Side-chain replacements in a nanobody against RsmD

The target is the bacterial 16S rRNA (guanine(966)-N(2))-methyltransferase RsmD.

Target sequence: MRIVGGIYRGKRLKIGRDLEVQPTKNRVREALFDILKDIKEGTFLDLYAGLGTIGLEALSRGAKEVVFVEKREECVKIIEKNLNELGIKRKAKIYCLPAEEALTILSKNGKKFKFIFLDPPYAIILEKLKEILEMIGRHQFLIHGGTLILEHQRAKNIPRIIAPFYLYKQKEYGKSVLSFYKKSAD

Starting nanobody, numbered sequentially along the chain: QVQLQESGGGLVQAGGSLRLSCAVSGSTITFDIMDWYRQAPGKQRELVASLILGKSTIYADSVKGRFTITRDNAKNTVYLQMNSLKPEDTAVYYCHALYLPEDDIGDPKHYWGQGTQVTVSS

Predicted complex (target, then binder):
Amino acid sequence: MRIVGGIYRGKRLKIGRDLEVQPTKNRVREALFDILKDIKEGTFLDLYAGLGTIGLEALSRGAKEVVFVEKREECVKIIEKNLNELGIKRKAKIYCLPAEEALTILSKNGKKFKFIFLDPPYAIILEKLKEILEMIGRHQFLIHGGTLILEHQRAKNIPRIIAPFYLYKQKEYGKSVLSFYKKSAD
Amino acid sequence: QVQLQESGGGLVQAGGSLRLSCAVSGSTITFDIMDWYRQAPGKQRELVASLILGKSTIYADSVKGRFTITRDNAKNTVYLQMNSLKPEDTAVYYCHALYLPEDDIGDPKHYWGQGTQVTVSS
């Protein structure tokens, strides 16, 4: 597992031996960031971060700040270790919390993001996913012109509209799909 | 050509009510989303309310419980009922519609009204 672009390109990331975590593959991360524009100086939310490989890639490509949200403490420790080894801990904030609790805290802080990435567990039910996206919309976490990206299984029926977001692009990478949402007014 | 026309704005005292209307003309298109946005002087445009046709509504936290978005299909009009108005609700209110053609996921059609001023005096 390695950073595929930006100023840390080629750096190997620690991934832990005993974790049941499937980090986003190098191929998928490269494709995602080829699609995304204007990463530089943008603020990034890595929700359901896992090992944080998406957020770490964003930092390498010039993101101003990345907020990582991951409830599993062992994954958070790996994110911290990688941030320390890259010397970029000051550009990151980590919430070791369930997504809903972290979003509640972030809303009170008035945080806004240009990019929001979600890689929820494959077992997440659609109703729960809708609740999370609606919460993101109600608190207006995504700025105008921002992009929300959902990684999910190819077989999962993802609605074209989850207010206030609409699906404008999908890309398939093996069994995984990246779904790209914009705000309805964008 | 599709046009959205807002009406119902004006001057109102704090605690009062207004109903904004957004009349759709030039098409019988069923939109996927109808929104109200507002913009106060010197501030960025913010979402007020969003309606998915026949399903659900989303409200900004600042207006939840006070504002209601509804649709009258017969008049092809969307409304924003604004109750318990506060001076901080003062803004230009914009109607927005989104249409997603079924055969082209990457070609959303966006429509905006010209805006209607709402002024809430203390």
């Amino acid at each position: 597992m390695r950073i595929v672009g930006g100023i840390y390109r080629g750096k190997r990331l620690k991934i832990g031996r005993d974790l049941e975590v499937q980090p986003t593959k190098n191929r998928v991360r490269e494709a995602l960031f080829d699609i995304l524009k204007d990463i530089k100086e943008g603020t990034f939310l890595d929700l359901y971060a896992g090992l944080g490989t998406i957020g770490l890639e964003a930092l390498s490509r010039g993101a101003k700040e990345v907020v990582f949200v991951e409830k599993r403490e062992e994954c958070v420790k790996i994110i911290e270790k990688n941030l320390n080894e890259l010397g970029i801990k000051r550009k990151a904030k980590i919430y070791c919390l369930p997504a809903e609790e972290a979003l509640t805290i972030l809303s009170k802080n008035g945080k806004k993001f240009k990019f929001i990435f979600l890689d929820p567990p494959y077992a997440i039910i659609l109703e729960k996913l809708k609740e999370i996206l609606e919460m993101i919309g109600r608190h207006q976490f995504l700025i105008h012109g921002g992009t929300l990206i959902l990684e999910h299984q190819r077989a999962k029926n993802i609605p074209r509209i989850i207010a206030p977001f609409y699906l404008y692009k999908q890309k398939e990478y093996g069994k995984s799909v990246l779904s790209f949402y914009k705000k309805s007014a964008d | 050509q599709v046009q959205l026309q807002e009406s119902g704005g004006g001057l109102v005292q704090a605690g009062g009510s207004l109903r904004l209307s957004c009349a759709v003309s030039g098409s019988t298109i069923t939109f996927d989303i109808m929104d109200w946005y507002r913009q106060a002087p010197g501030k960025q445009r913010e979402l007020v309310a969003s309606l998915i046709l026949g399903k659900s509504t989303i409200y900004a936290d600042s207006v939840k419980g006070r504002f209601t978005i509804t649709r009258d299909n017969a008049k092809n009009t969307v409304y924003l009922q604004m109750n318990s108005l506060k001076p901080e609700d003062t803004a230009v209110y914009y109607c927005h519609a989104l249409y997603l053609p079924e055969d082209d996921i990457g070609d959303p059609k966006h429509y905006w009204g010209q805006g209607t001023q709402v002024t809430v005096s203390s």

All structures and outcomes described here are computed, and none comes from an experiment.

The first step, p.Ile52Ala in the binder's CDR2, is strongly favored by the calculation. Ile52 packs against target Ile161 and Ala163, whereas alanine only grazes them. Elsewhere, binder His110 gains contact with target Ala185, and binder Leu98 loses contact with target Ser184. The branched side chain may crowd this spot, so that trimming it lets the nanobody settle better. This variant becomes the best design so far.

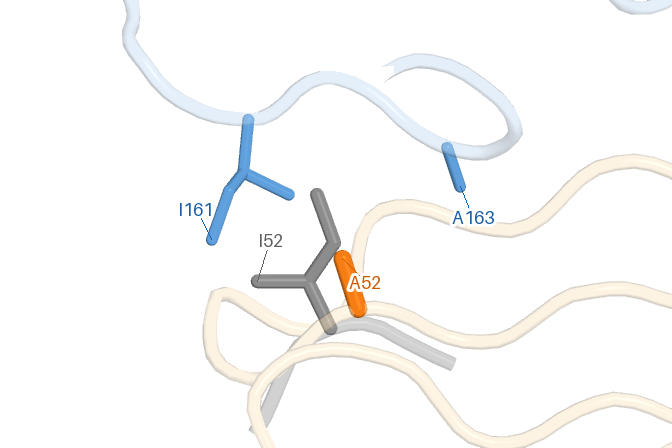
Replacement p.Ile52Ala beside target Ile161 and Ala163, with the old side chain in gray, the new one in orange and target residues in blue. Only one of the repeated predictions is pictured each time, with dashes for its possible hydrogen bonds; the text counts only contacts that most of the models share.

With p.Asp35Gln in CDR1, predicted binding is sharply reduced. Asp35 hydrogen-bonds to target Ser184, and the glutamine variant yields no reliable binding pose. Glutamine is longer and uncharged, so the site may depend on the reach or charge of aspartate, which is retained.

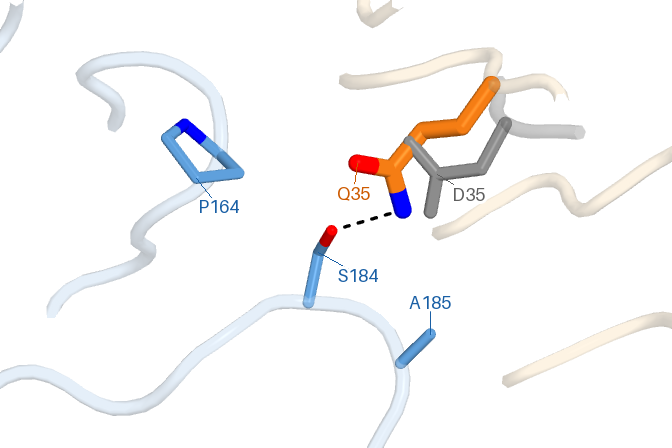
Replacement p.Asp35Gln with target Pro164, Ser184 and Ala185.

The pair p.Ile33Tyr/p.Ile58Leu is disfavored. In CDR1, Tyr33 keeps the isoleucine's contacts with target Ile161 and Ser184, extends to Ala163, Pro164 and Phe165, and hydrogen-bonds to the backbone of Ala163 and Phe165. In CDR2, Leu58 still lies against target Ala163 and Pro164 but loses Arg138. That loss, or the cost of fitting a ring at position 33, could outweigh the added contacts. Neither replacement is kept.

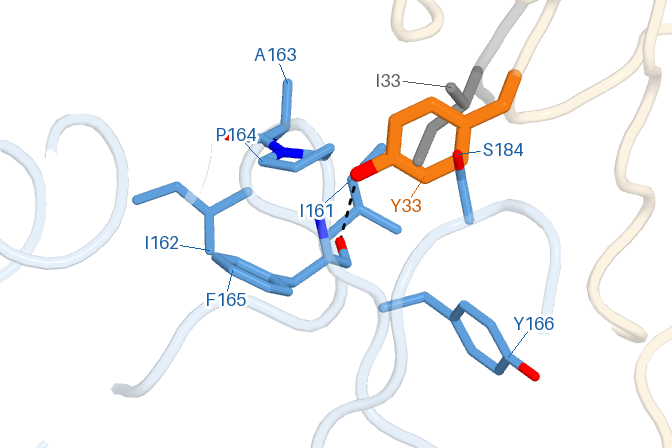
Replacement p.Ile33Tyr with target residues Ile161 through Tyr166 and Ser184.

Replacement p.Ala52Asn is predicted to destabilize the complex and is discarded. Asparagine restores packing against target Ile161 and Ala163, while binder His110 loses its contact with target Ala185 and its hydrogen bond to the Asp186 backbone. Both isoleucine and asparagine thus fare worse than alanine, suggesting that position 52 has little room to spare.

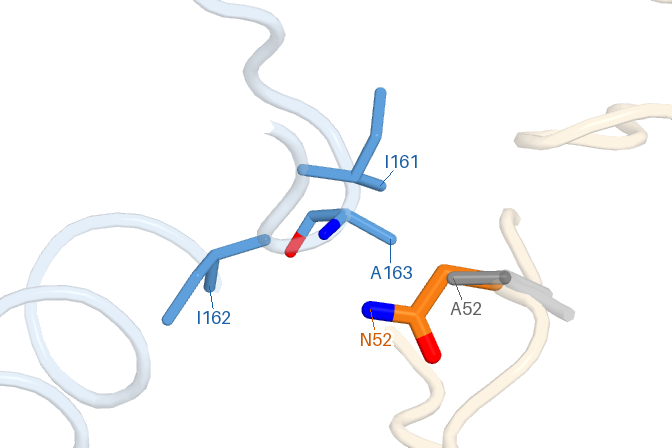
Replacement p.Ala52Asn with target Ile161, Ile162 and Ala163.

The calculation strongly disfavors p.Asp35Gln/p.Ser56Tyr, and both are dropped. In the best design so far, Asp35 bonds to target Ser184, and CDR2 Ser56 lightly brushes target Glu134, Ile162 and Ala163. The variant has no dependable pose. Since Gln35 alone has the same effect, this step says little about tyrosine at position 56.

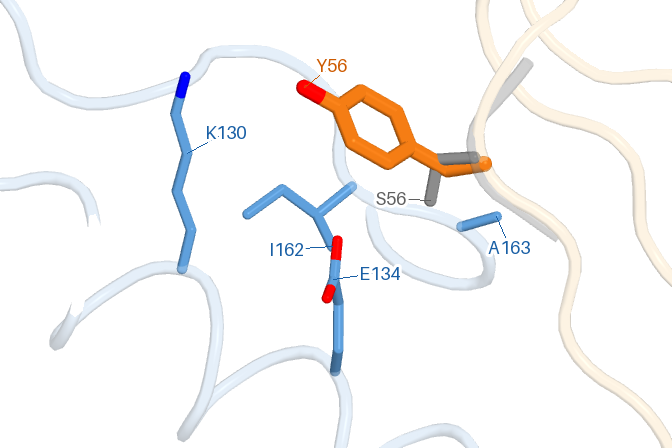
Replacement p.Ser56Tyr, overlaid on the earlier design's pose, with target Lys130, Glu134, Ile162 and Ala163.

Predicted binding is reduced by p.Ser50Asn/p.Leu100Ile. CDR2 Ser50 rests on target Pro164, and asparagine adds contact with Ala163 and a hydrogen bond to Ser184. In CDR3, Ile100 meets target Ile161 and Tyr166 as leucine does. Binder Leu98 regains target Ser184, but binder His110 loses its bond to the target's Asp186 backbone. These mixed changes do not clearly explain the decline, and the pair is set aside.

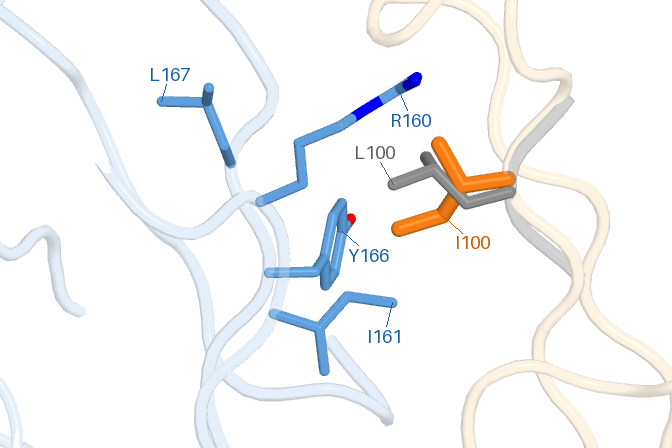
Replacement p.Leu100Ile with target Arg160, Ile161, Tyr166 and Leu167.

The next step, p.Asp32Trp/p.Ser50Ala, is predicted to destabilize the complex severely and is not adopted. CDR1 Asp32 lies against target Ile161 and Ser50 against target Pro164, but the variant cannot be placed with confidence. A bulky indole at position 32 or the missing hydroxyl at position 50 could be responsible.

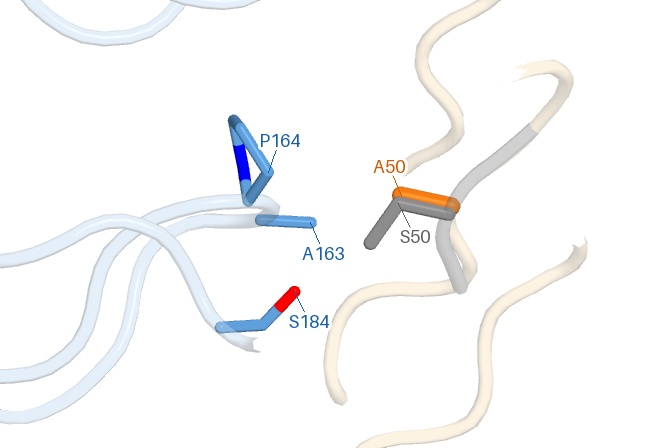
Replacement p.Ser50Ala, overlaid on the earlier design's pose, with target Ala163, Pro164 and Ser184.

For p.Pro101Trp/p.Pro108Met, predicted binding falls steeply, so both CDR3 prolines stay. The Pro101 backbone hydrogen-bonds to target Arg160, and Pro108 sits against the ring of target Tyr166. No convincing pose emerges without them. Proline restricts backbone motion, so the pair may help hold the loop in shape, although their roles are not separated here.

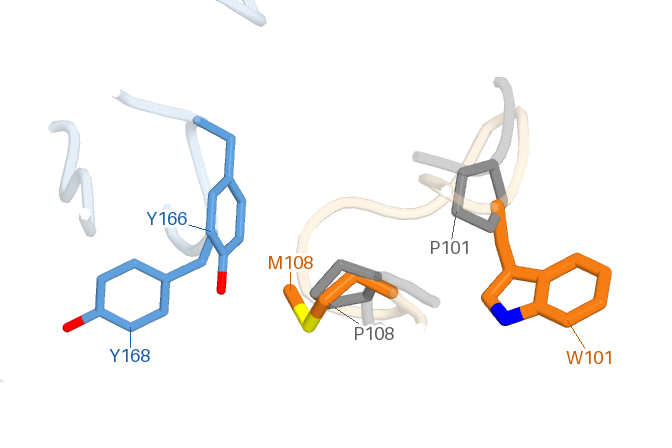
Replacements p.Pro108Met and p.Pro101Trp with target Tyr166 and Tyr168.

The combination p.Ala52Arg/p.Leu100Pro is heavily disfavored and is not carried forward. Beforehand, Ala52 just reaches target Ile161 and Ala163, and Leu100 packs against target Ile161 and Tyr166. Afterward, the pose is uncertain. Arginine may be too large for position 52, and proline could both distort CDR3 and remove leucine's hydrophobic reach.

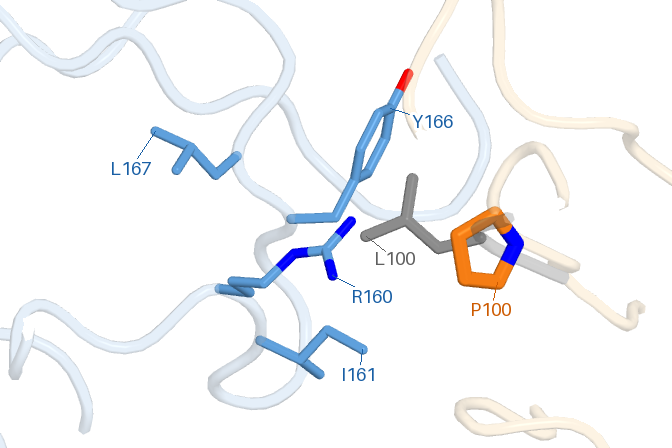
Replacement p.Leu100Pro, overlaid on the earlier design's pose, with target Arg160, Ile161, Tyr166 and Leu167.

Predicted binding is improved by p.Ile58Asn/p.Tyr99Arg. Asn58 keeps the isoleucine's packing against target Arg138, Ala163 and Pro164, adds Gly137, and hydrogen-bonds to the backbone of Glu134, Arg138 and Ala163. CDR3 position 99 has no persistent target contact as either residue. Elsewhere, binder Tyr37 bonds to the target's Ala185 backbone, binder Leu98 and Leu100 gain target Ser184 and Arg160 respectively, and binder His110 loses target Ala185 and Asp186.

An amide plausibly suits the backbone groups where the target's helix meets its loop, but an indirect effect of Arg99 cannot be excluded. Both replacements enter the best design so far.

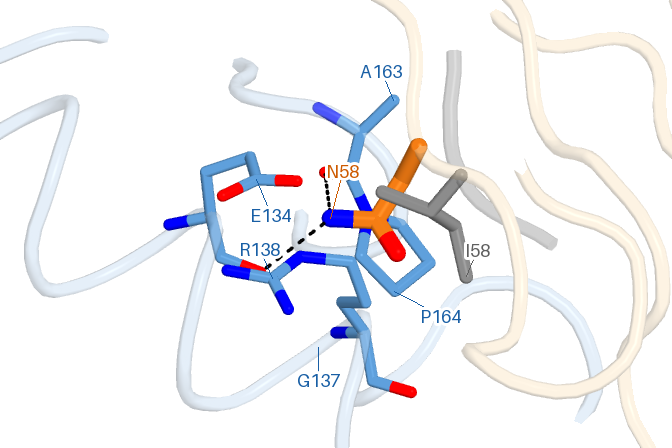
Replacement p.Ile58Asn with target Glu134, Gly137, Arg138, Ala163 and Pro164.

The pair p.Ser56Thr/p.Pro108Ala is disfavored by the calculation. Ser56 now hydrogen-bonds to the backbone of target Ala163, whereas threonine only skims Ala163 and Glu134. Ala108 preserves the contact with target Tyr166. Binder His96 gains a bond to the target's Ser184 backbone, while binder Tyr37 loses its bond to Ala185. Threonine's methyl group may misalign the hydroxyl, or alanine may loosen CDR3. Ser56 and Pro108 remain.

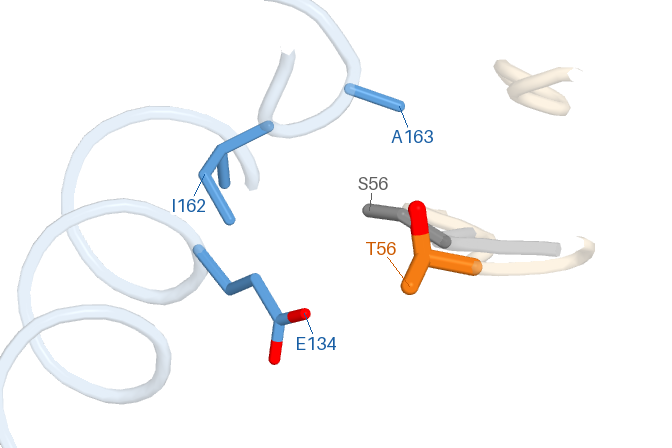
Replacement p.Ser56Thr with target Glu134, Ile162 and Ala163.

Restoring two starting residues with p.Ala52Ile/p.Asn58Ile greatly reduces predicted binding, and no trustworthy pose is found. The step returns bulk beside target Ile161 and Ala163 and removes the amide that bonds to the target backbone. Arg99 is still present, so it does not by itself sustain the modelled complex. Ala52 and Asn58 are kept.

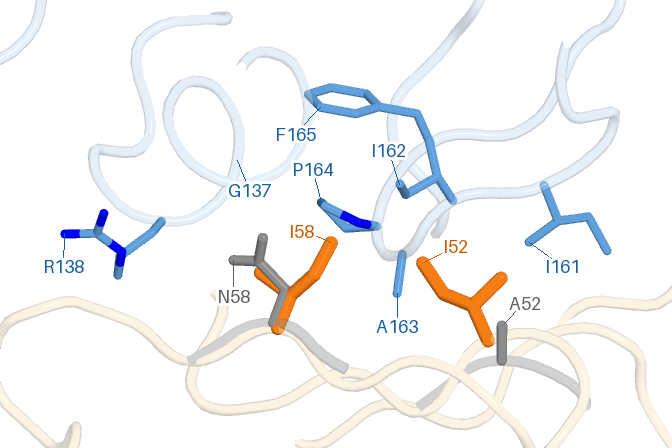
Replacements p.Asn58Ile and p.Ala52Ile, overlaid on the earlier design's pose, with target Gly137, Arg138 and Ile161 through Phe165.

Marked destabilization is predicted for p.Asp32Leu/p.Leu100Asn, which is rejected. Asp32 contacts target Ile161, and Leu100 lies against target Arg160, Ile161 and Tyr166. The variant lacks a well-defined pose. A polar amide probably suits the largely nonpolar surroundings of position 100 poorly, though losing the charge at position 32 may also matter.

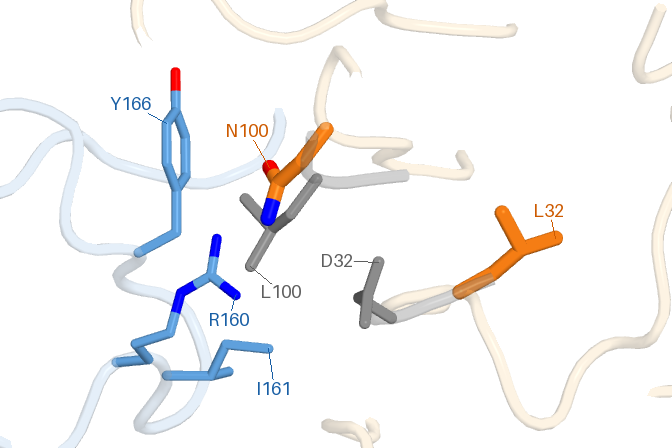
Replacements p.Leu100Asn and p.Asp32Leu, overlaid on the earlier design's pose, with target Arg160, Ile161 and Tyr166.

With p.Leu98Phe/p.Pro101Asp, predicted binding is much reduced. In CDR3, Phe98 meets target Tyr166 and Ser184 just as leucine does. Asp101 loses the proline's backbone hydrogen bond to target Arg160 and scarcely reaches that residue, despite their opposite charges. A change in loop shape or crowding by the ring could account for the result, and neither replacement is retained.

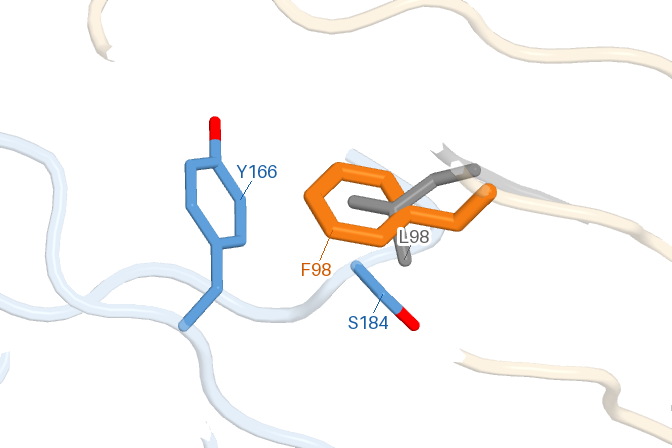
Replacement p.Leu98Phe with target Tyr166 and Ser184.

The step p.Ile33Leu/p.Lys55Gly is predicted to stabilize the complex. Leu33 keeps contact with target Ile161 and Ser184 and adds Ala163, while binder His110 loses a hydrogen bond to the Ser184 backbone. CDR2 position 55 makes no lasting target contact before or after. Leucine may fit this nonpolar patch better, or glycine may ease the CDR2 turn. Both are carried forward.

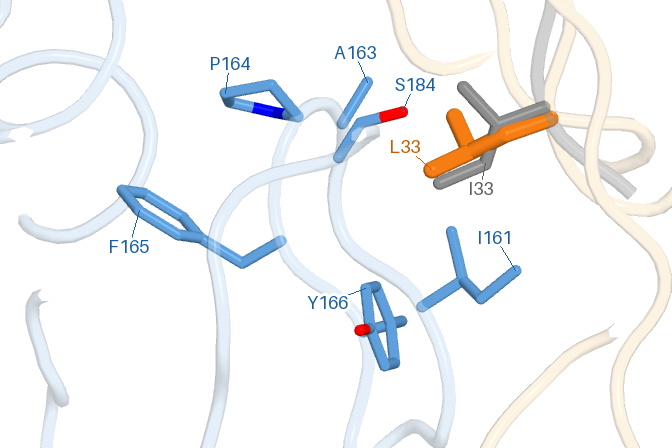
Replacement p.Ile33Leu with target Ile161, Ala163, Pro164, Phe165, Tyr166 and Ser184.

The best design overall carries p.Ile33Leu/p.Ile52Ala/p.Lys55Gly/p.Ile58Asn/p.Tyr99Arg. Its modelled interface is confident, and it is strongly favored over the starting nanobody.

Final sequence: QVQLQESGGGLVQAGGSLRLSCAVSGSTITFDLMDWYRQAPGKQRELVASLALGGSTNYADSVKGRFTITRDNAKNTVYLQMNSLKPEDTAVYYCHALRLPEDDIGDPKHYWGQGTQVTVSS

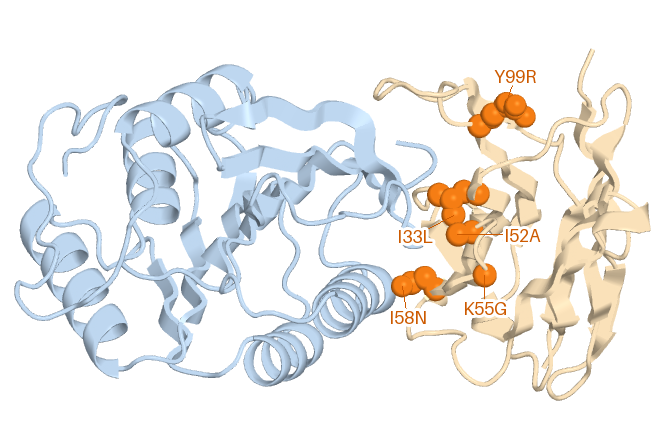
The whole final complex, with the target in pale blue, the binder in pale orange and side chains that differ from the start as orange spheres.

Against RsmD, the predictions favor medium-sized aliphatic side chains around target Ile161 and Tyr166, supplied by binder Leu33, Leu98 and Leu100, with a small alanine at position 52. They also favor short polar partners: binder Asp35 for target Ser184, Ser56 for the Ala163 backbone, and Asn58 for the backbone of Glu134, Arg138 and Ala163. Binder Pro101 and Pro108 hold contacts with target Arg160 and Tyr166. The binder's framework residues Asp61 and Lys64 form modelled salt bridges with target Arg138 and Glu134, although neither is varied.

The clearest changes to avoid, each tested alone, are larger side chains at position 52 and glutamine at position 35. Evidence from paired replacements also argues, less firmly, against disturbing Asp32, Ser50, Leu100 or the CDR3 prolines. Additional contacts do not by themselves improve predicted binding at this site.